Side-chain replacements in a minibinder against a phage Holliday junction resolvase

The surface covered by the binder comprised a loop emerging from a helix, a neighbouring helical face, and a stretch of loops, strands and helix near the C-terminus. It belonged to the Holliday junction resolvase of an uncultured Caudovirales phage, and the binder was a three-helix protein of 89 residues. All structures were predicted and all binding outcomes inferred from them, with nothing measured.

Target sequence: MSFIHGVGHVGAMASQSRKHRGYRTQRVVAQYLAQWWEHAESAGAGRQGKDITGVPFDLEVKARSAFQPKAWLDQVRQRVVIGELPIVVMRFNGQGEDASQYGAMLRFDDLVSLLLAAGYGHHSLQVIRCTKCGGWMLGTCGTCRIEDERNAHL

Starting binder sequence: SQDEENRRKNEAMTAMAERYIAILDKIVAGEAPEMTREEKREYVAEARADFEEMQASLEKIPRSKRSEKLQTKLRILNLLLWNLEHMLA

This is the structural model for those sequences.
Amino acid sequence: MSFIHGVGHVGAMASQSRKHRGYRTQRVVAQYLAQWWEHAESAGAGRQGKDITGVPFDLEVKARSAFQPKAWLDQVRQRVVIGELPIVVMRFNGQGEDASQYGAMLRFDDLVSLLLAAGYGHHSLQVIRCTKCGGWMLGTCGTCRIEDERNAHL
Amino acid sequence: SQDEENRRKNEAMTAMAERYIAILDKIVAGEAPEMTREEKREYVAEARADFEEMQASLEKIPRSKRSEKLQTKLRILNLLLWNLEHMLA
């Protein structure tokens, strides 16, 4: 918390401090990610787009005391490139410059899908060749189903 | 109408993405023993090409008309492709 005497100076100093904390936090996050994505970089002040470049996902980094989860998630989802995962990274009050401890928020559907991709949804079905068309299938052949649906209109 | 066409496109792309995801999940998990390494690489390349076509098609649909479900499926499909392209290189 930063207090400066004088009403106008107090407001300007507080706003400047919040901007500096935000940009420092972005750099901390980029440095943490560089362990896996060596070109991860914090975007410069005033730039449009992703907070962190050089990664295949879109992070919105927040280091504010006010908790505005919907607004933050909407912000990143409105800009994200199709195919990239939109995530809010949150540095809570009292946390230092250690990105490994920060919170992350994403749509629950995206999280469930990530967990399934990580193998938590294993099933006994086997990937085999379709005996009719030769395409790969799991349980049923999607290619043949599409073809059968078209032919059913004859 | 354009709205009906967009809905139909979203549904078709979602079904395609779901089919790819289901098989790619098995490949990532090491649960596709019927596929050779080369067959896995070929399937991943086919899936990548179709992902790029779906991405391009969805970009032409107004943002307010894009299926949320489709967008989630494309995110997961892209993640699986990125992983497998690295693993099978």

Each trial made one or more replacements in the binder and was compared with the baseline, the best design up to that point.

Trial 1 tested p.Arg75Leu in the third helix, where arginine lay against target residues Gly83 to Pro86 and formed a salt bridge with Asp110. The prediction suggested that the replacement might leave the binder about equally potent, and the baseline stood. Leucine still touched target Gly83 and Leu85, so packing may have mattered more than charge.

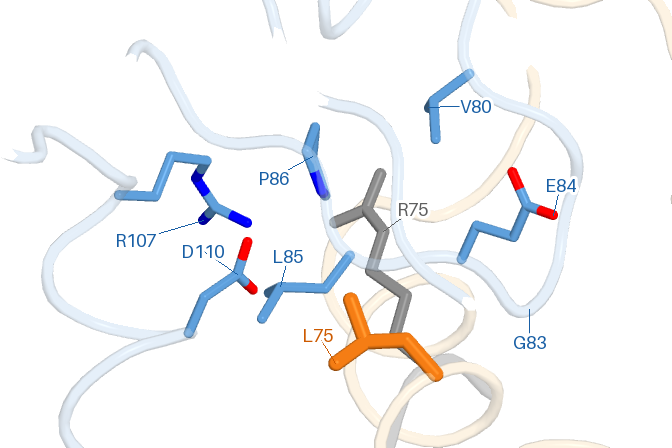
The p.Arg75Leu site, with the old side chain in gray, the new in orange, and target residues including Gly83, Leu85 and Asp110 in blue. Throughout, dashed lines are the polar contacts of just the one model drawn; only those that persist from model to model count as bonds in the text.

Trial 2 introduced p.Arg19Ile/p.Asp25Leu into the first helix. Arg19 had rested on target Gly142, while Asp25 grazed target Leu116 and Ala117. Predicted engagement intensified greatly, and both replacements were carried forward. Ile19 reached target Ile146 as well as Gly142, and Leu25 settled against target Leu116. Exchanging charges for hydrocarbon probably suited these nonpolar partners, although neither replacement could be credited alone.

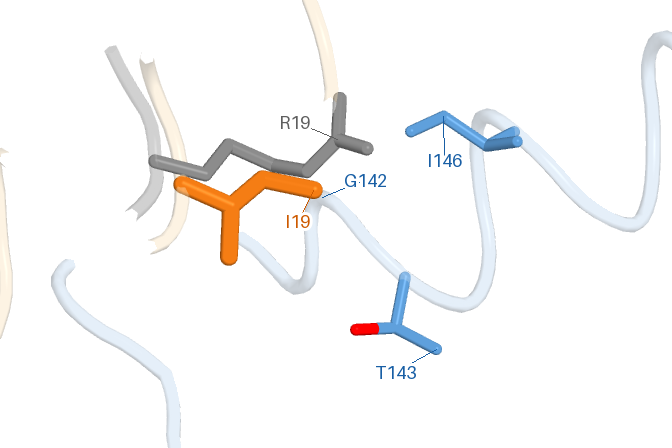
The p.Arg19Ile site with target Gly142, Thr143 and Ile146.

Trial 3 applied p.Glu31Asp to a loop residue that hydrogen-bonded to target His122 and the His123 backbone. With aspartate, the binder was predicted to hold the target about as firmly, and the baseline remained. The shorter residue only brushed target His123, suggesting that those bonds were dispensable or offset elsewhere.

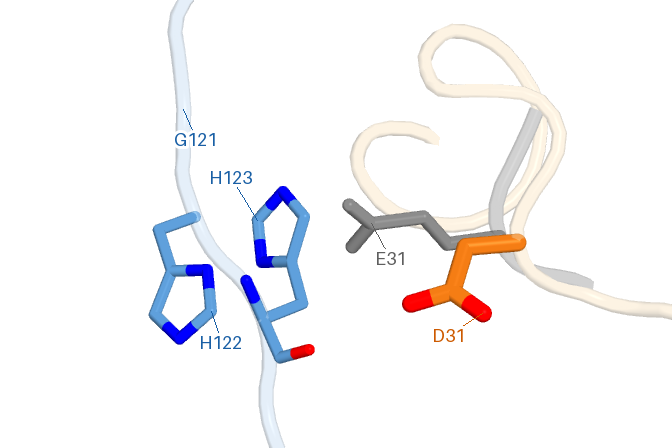
The p.Glu31Asp site with target Gly121, His122 and His123.

Trial 4, p.Glu31Tyr, replaced the same histidine-contacting glutamate. Modelled in complex with the target, the variant was seemingly a far weaker binder and was discarded. The pose shifted, Tyr31 merely grazed target Val127, and the first helix lost contacts with target Gly142 and Ile146. The ring may have been hard to accommodate in this particular baseline.

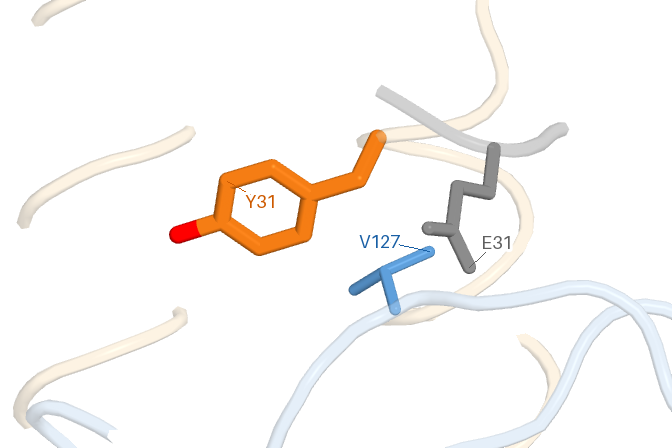
The p.Glu31Tyr site with target Val127, the old binder superposed on the new pose.

Trial 5 evaluated p.Lys26Ala, removing a lysine that hydrogen-bonded to the target backbone at His123 and Leu125 and touched Val127 and Leu138. The result was a tighter predicted binder, which became the baseline. Ala26 retained target Leu138, while binder Glu31 gained a backbone-to-backbone hydrogen bond with target Val127 and lost its bond to His122. The small side chain perhaps let the binder's loop settle against the target.

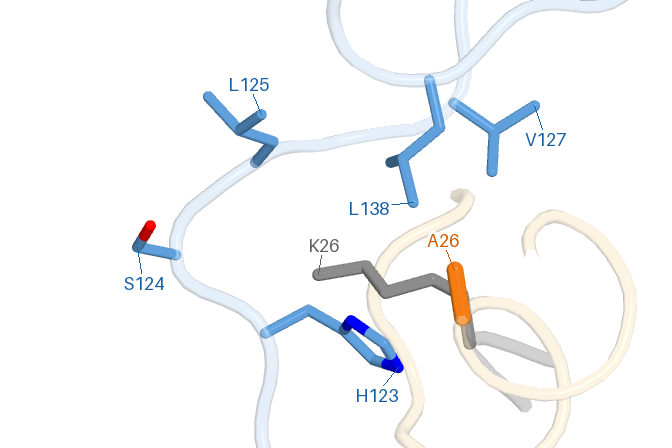
The p.Lys26Ala site with target His123, Leu125, Val127 and Leu138.

Trial 6 made p.Gln55Lys in the second helix, where glutamine touched target Ile82 and bonded to its backbone. Swapped into the baseline, lysine scarcely altered predicted binding and was not kept. It preserved the packing without the hydrogen bond, which apparently contributed little.

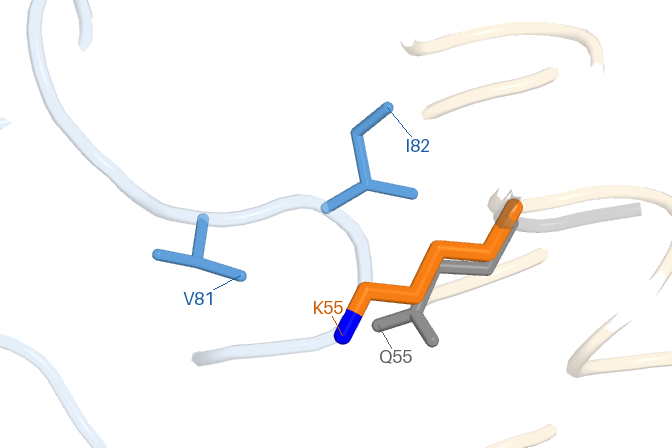
The p.Gln55Lys site with target Val81 and Ile82.

Trial 7 combined p.Ala32Glu/p.Leu74Arg, at residues touching target Val127 and Ile82, respectively. Modelling indicated that the pair might render the binder less potent, and it was dropped. Both new residues kept those partners, but binder Gln55 and Glu59 no longer packed against target Ile82, nor binder Phe51 against target Gly83. Charge beside nonpolar side chains was a plausible cause, at either position or both.

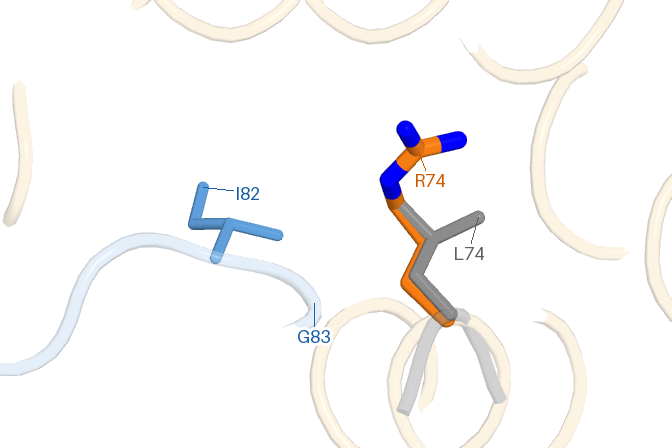
The p.Leu74Arg site with target Ile82 and Gly83.

Trial 8 tested p.Glu31Arg/p.Glu34Met. Glu31 had contacted target His123 and the Val127 backbone, while Glu34 skimmed target Val127, Ile128 and Trp136. Computed engagement persisted essentially unchanged, as did the baseline. Arg31 added hydrogen bonds to the target backbone from His123 to Leu125, and Met34 met target Ile128. The contacts did not explain why these additions brought no benefit.

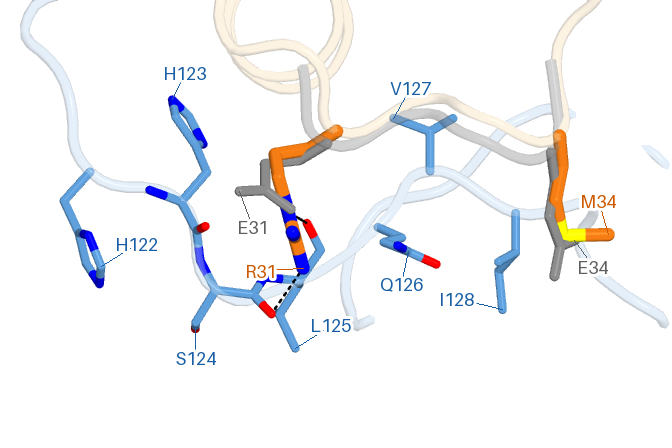
The p.Glu31Arg/p.Glu34Met sites with target residues His122 to Ile128.

Trial 9 paired p.Glu31Tyr/p.Gln55Tyr, the first at a contact with target His123 and Val127, the second with target Ile82. With both tyrosines, the modelled binder held the target about as firmly, and neither was retained. Tyr31 preserved the Val127 backbone bond, and Tyr55 lay against Ile82. That bond, absent from the baseline of trial 4, may have helped the loop tolerate tyrosine, although compensation by Tyr55 could not be excluded.

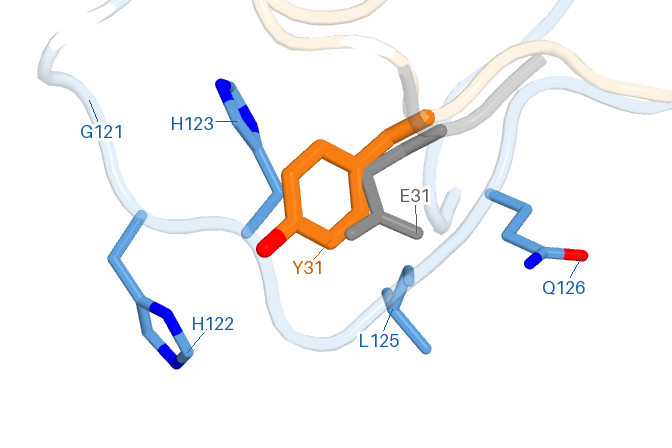
The p.Glu31Tyr site with target His122, His123 and Gln126.

Trial 10 introduced p.Ala22Ser/p.Leu58Ala, where Ala22 hardly reached target Leu138 and Leu58 rested on target Ile82. The modelled variant was seemingly no different as a binder and was set aside. Both contacts remained much as before, implying that position 58 did not need leucine's bulk.

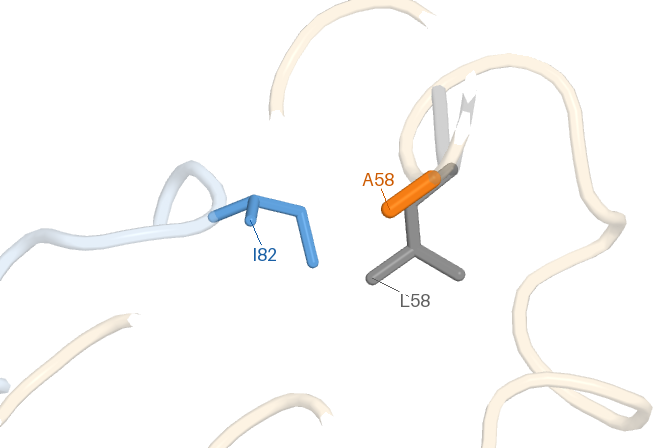
The p.Leu58Ala site with target Ile82.

Trial 11 evaluated p.Ile76Leu, at a third-helix residue lying against target Ser113 and Leu116. The resulting design was computed to bind more tightly and became the baseline. Leucine kept the same partners, while binder Thr72 gained packing with target Asp109 and binder Glu34 with target Ile128. Leucine branches farther from the backbone and generally suits helices better than isoleucine, which may have improved the fit.

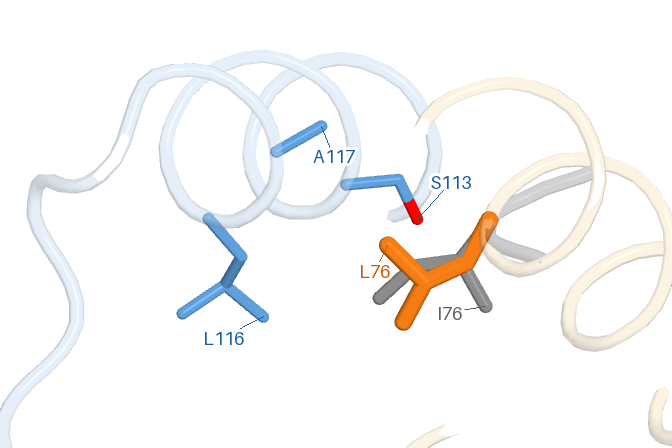
The p.Ile76Leu site with target Ser113, Leu116 and Ala117.

Trial 12 made p.Glu34Asp/p.Arg63His. Glu34 had touched target Ile128, and Arg63 had bonded to the backbone of target Gln78. Placed in the baseline, the pair left expected binding about the same and was not adopted. Asp34 largely withdrew from the target, whereas His63 kept the Gln78 bond and added packing, apparently standing in for arginine.

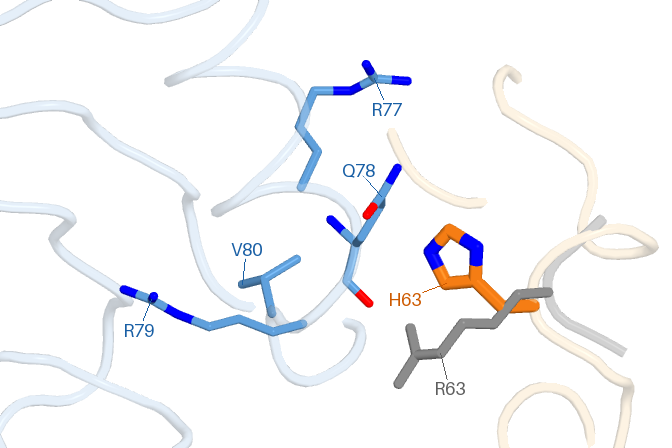
The p.Arg63His site with target residues Arg77 to Val80.

Trial 13 tested p.Arg63Gly/p.Leu79Phe, altering the same arginine and a leucine seated against target Leu85, Ser113 and Leu114. The prediction was that these might render the binder less potent, so the baseline stood. Gly63 had no stable target contact, Phe79 kept the leucine's partners, and binder Arg75 lost target Leu85. The missing bond, a more flexible loop or crowding by the ring could each have contributed.

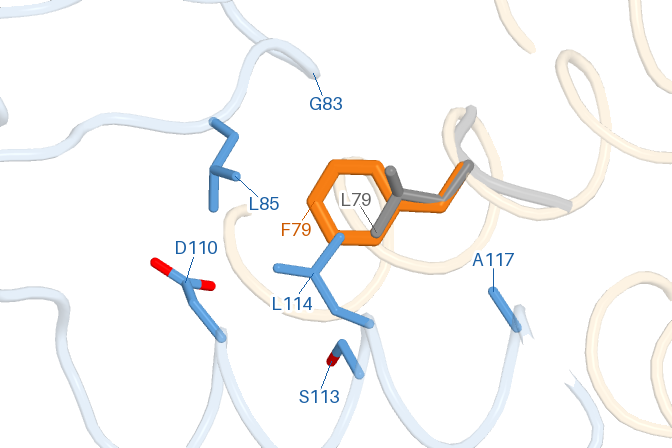
The p.Leu79Phe site with target Leu85, Ser113 and Leu114.

Trial 14 applied p.Pro33Ala to a loop proline resting on target Gln126. Predicted engagement stayed about level, and proline was kept. The alanine backbone hydrogen-bonded to Gln126, possibly offsetting the lost ring contact.

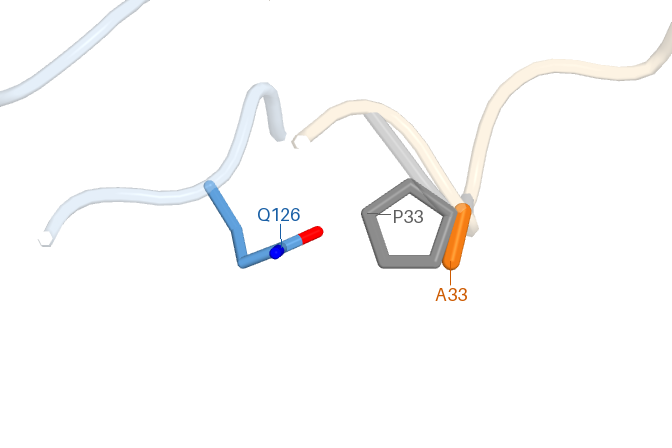
The p.Pro33Ala site with target Gln126.

Trial 15 combined p.Leu25Gln/p.Leu58Ala, the first leucine touching target Leu116 and His123 and the second target Ile82. With these, the binder was expected to hold the target about as firmly, and the baseline remained. All three partners were preserved, and Gln25 added a hydrogen bond to target His123. Position 25 thus appeared to accept a neutral polar side chain.

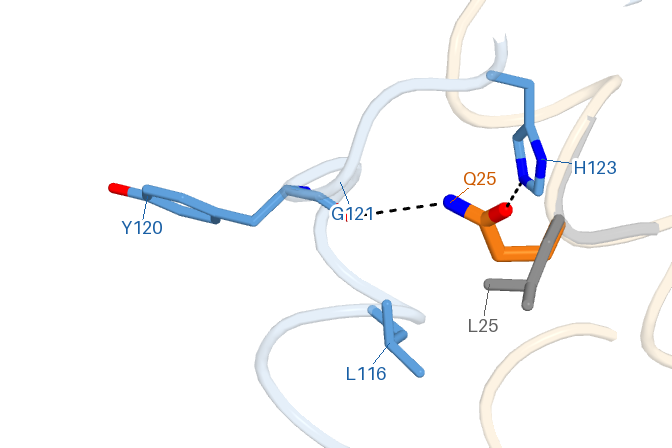
The p.Leu25Gln site with target Leu116 and His123.

Trial 16 introduced p.Ile23Glu, where isoleucine contacted target Val127, Met137 and Leu138. In the modelled complex the variant seemed to bind no differently, and it was not taken forward. Glutamate retained only Met137, so the contacts left this tolerance unexplained.

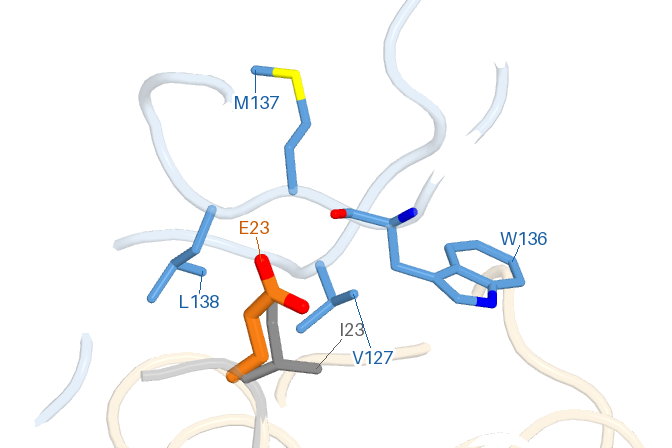
The p.Ile23Glu site with target Val127, Met137 and Leu138.

Trial 17 evaluated p.Arg75Ala, at the arginine spanning target Gly83 to Pro86 and paired with Asp110. The result was a looser predicted binder, which was discarded. Alanine only skimmed the target loop, and binder Thr72 lost its hydrogen bond to target Asp109. Because leucine had been tolerated in the starting design without a salt bridge, lost bulk was a likelier cause than lost charge.

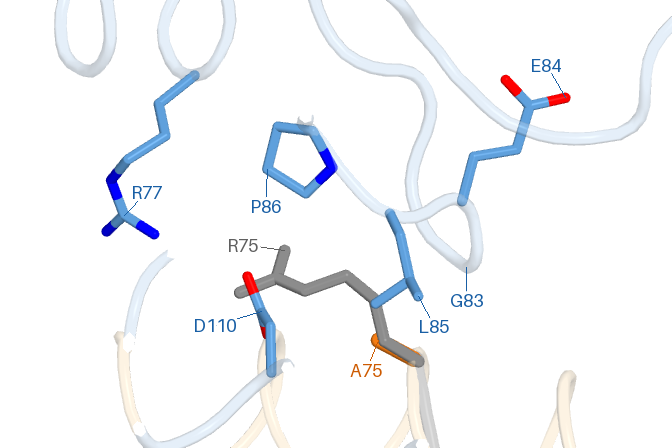
The p.Arg75Ala site with target Gly83 to Pro86 and Asp110.

Trial 18 made p.Val28Leu, where valine had marginal contact with target Leu116, Ala117 and Gly119. Swapped into the baseline, it did not appreciably alter computed binding and was not retained. Binder Leu28 and Leu79 both came to rest on target Ala117, perhaps burying too little surface to matter.

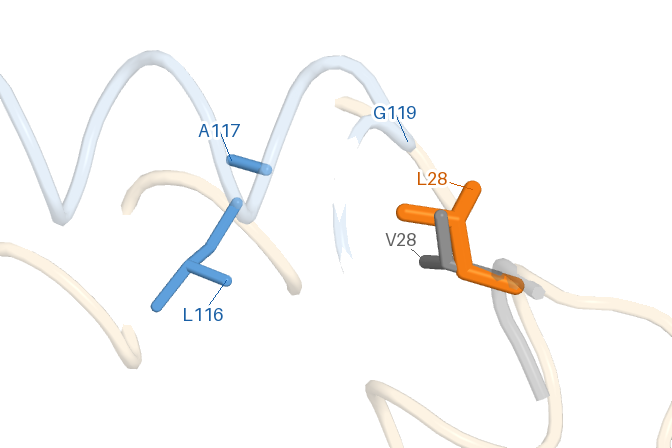
The p.Val28Leu site with target Leu116, Ala117 and Gly119.

The best design of the series was that of trial 11, carrying p.Arg19Ile/p.Asp25Leu/p.Lys26Ala/p.Ile76Leu. It ranked far above the start in predicted binding, and its interface was modelled with confidence.

Final binder sequence: SQDEENRRKNEAMTAMAEIYIAILLAIVAGEAPEMTREEKREYVAEARADFEEMQASLEKIPRSKRSEKLQTKLRLLNLLLWNLEHMLA

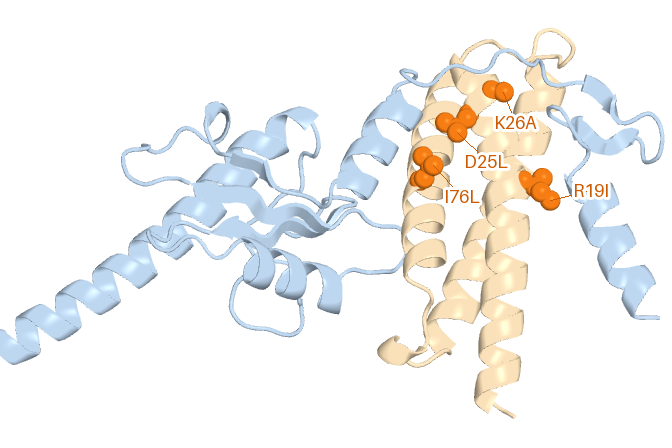
The whole final complex, with the target pale blue, the binder pale orange and side chains differing from the start as orange spheres.

Overall, the predictions favoured uncharged side chains at three positions of the binder's first helix: isoleucine at 19 against target Gly142 and Ile146, together with leucine at 25 against target Leu116, and a small residue at 26 beside target Leu138. Glutamine also appeared acceptable at 25. On the third helix they favoured a large side chain at 75 over target Gly83 and Leu85, and leucine at 76 against target Ser113 and Leu116. The best design also joined the backbones of binder Glu31 and target Val127, and held untested salt bridges from binder Glu39 to target Arg129 and from binder Glu68 to target Arg77 and Arg107.

Binder positions 23, 28, 33, 34, 55 and 58 tolerated the replacements tried, and extra contacts alone did not ensure better predicted binding. The predictions disfavoured alanine at 75, charges introduced together at 32 and 74, and glycine at 63 combined with phenylalanine at 79. Tyrosine at 31 was a risk that depended on the rest of the sequence.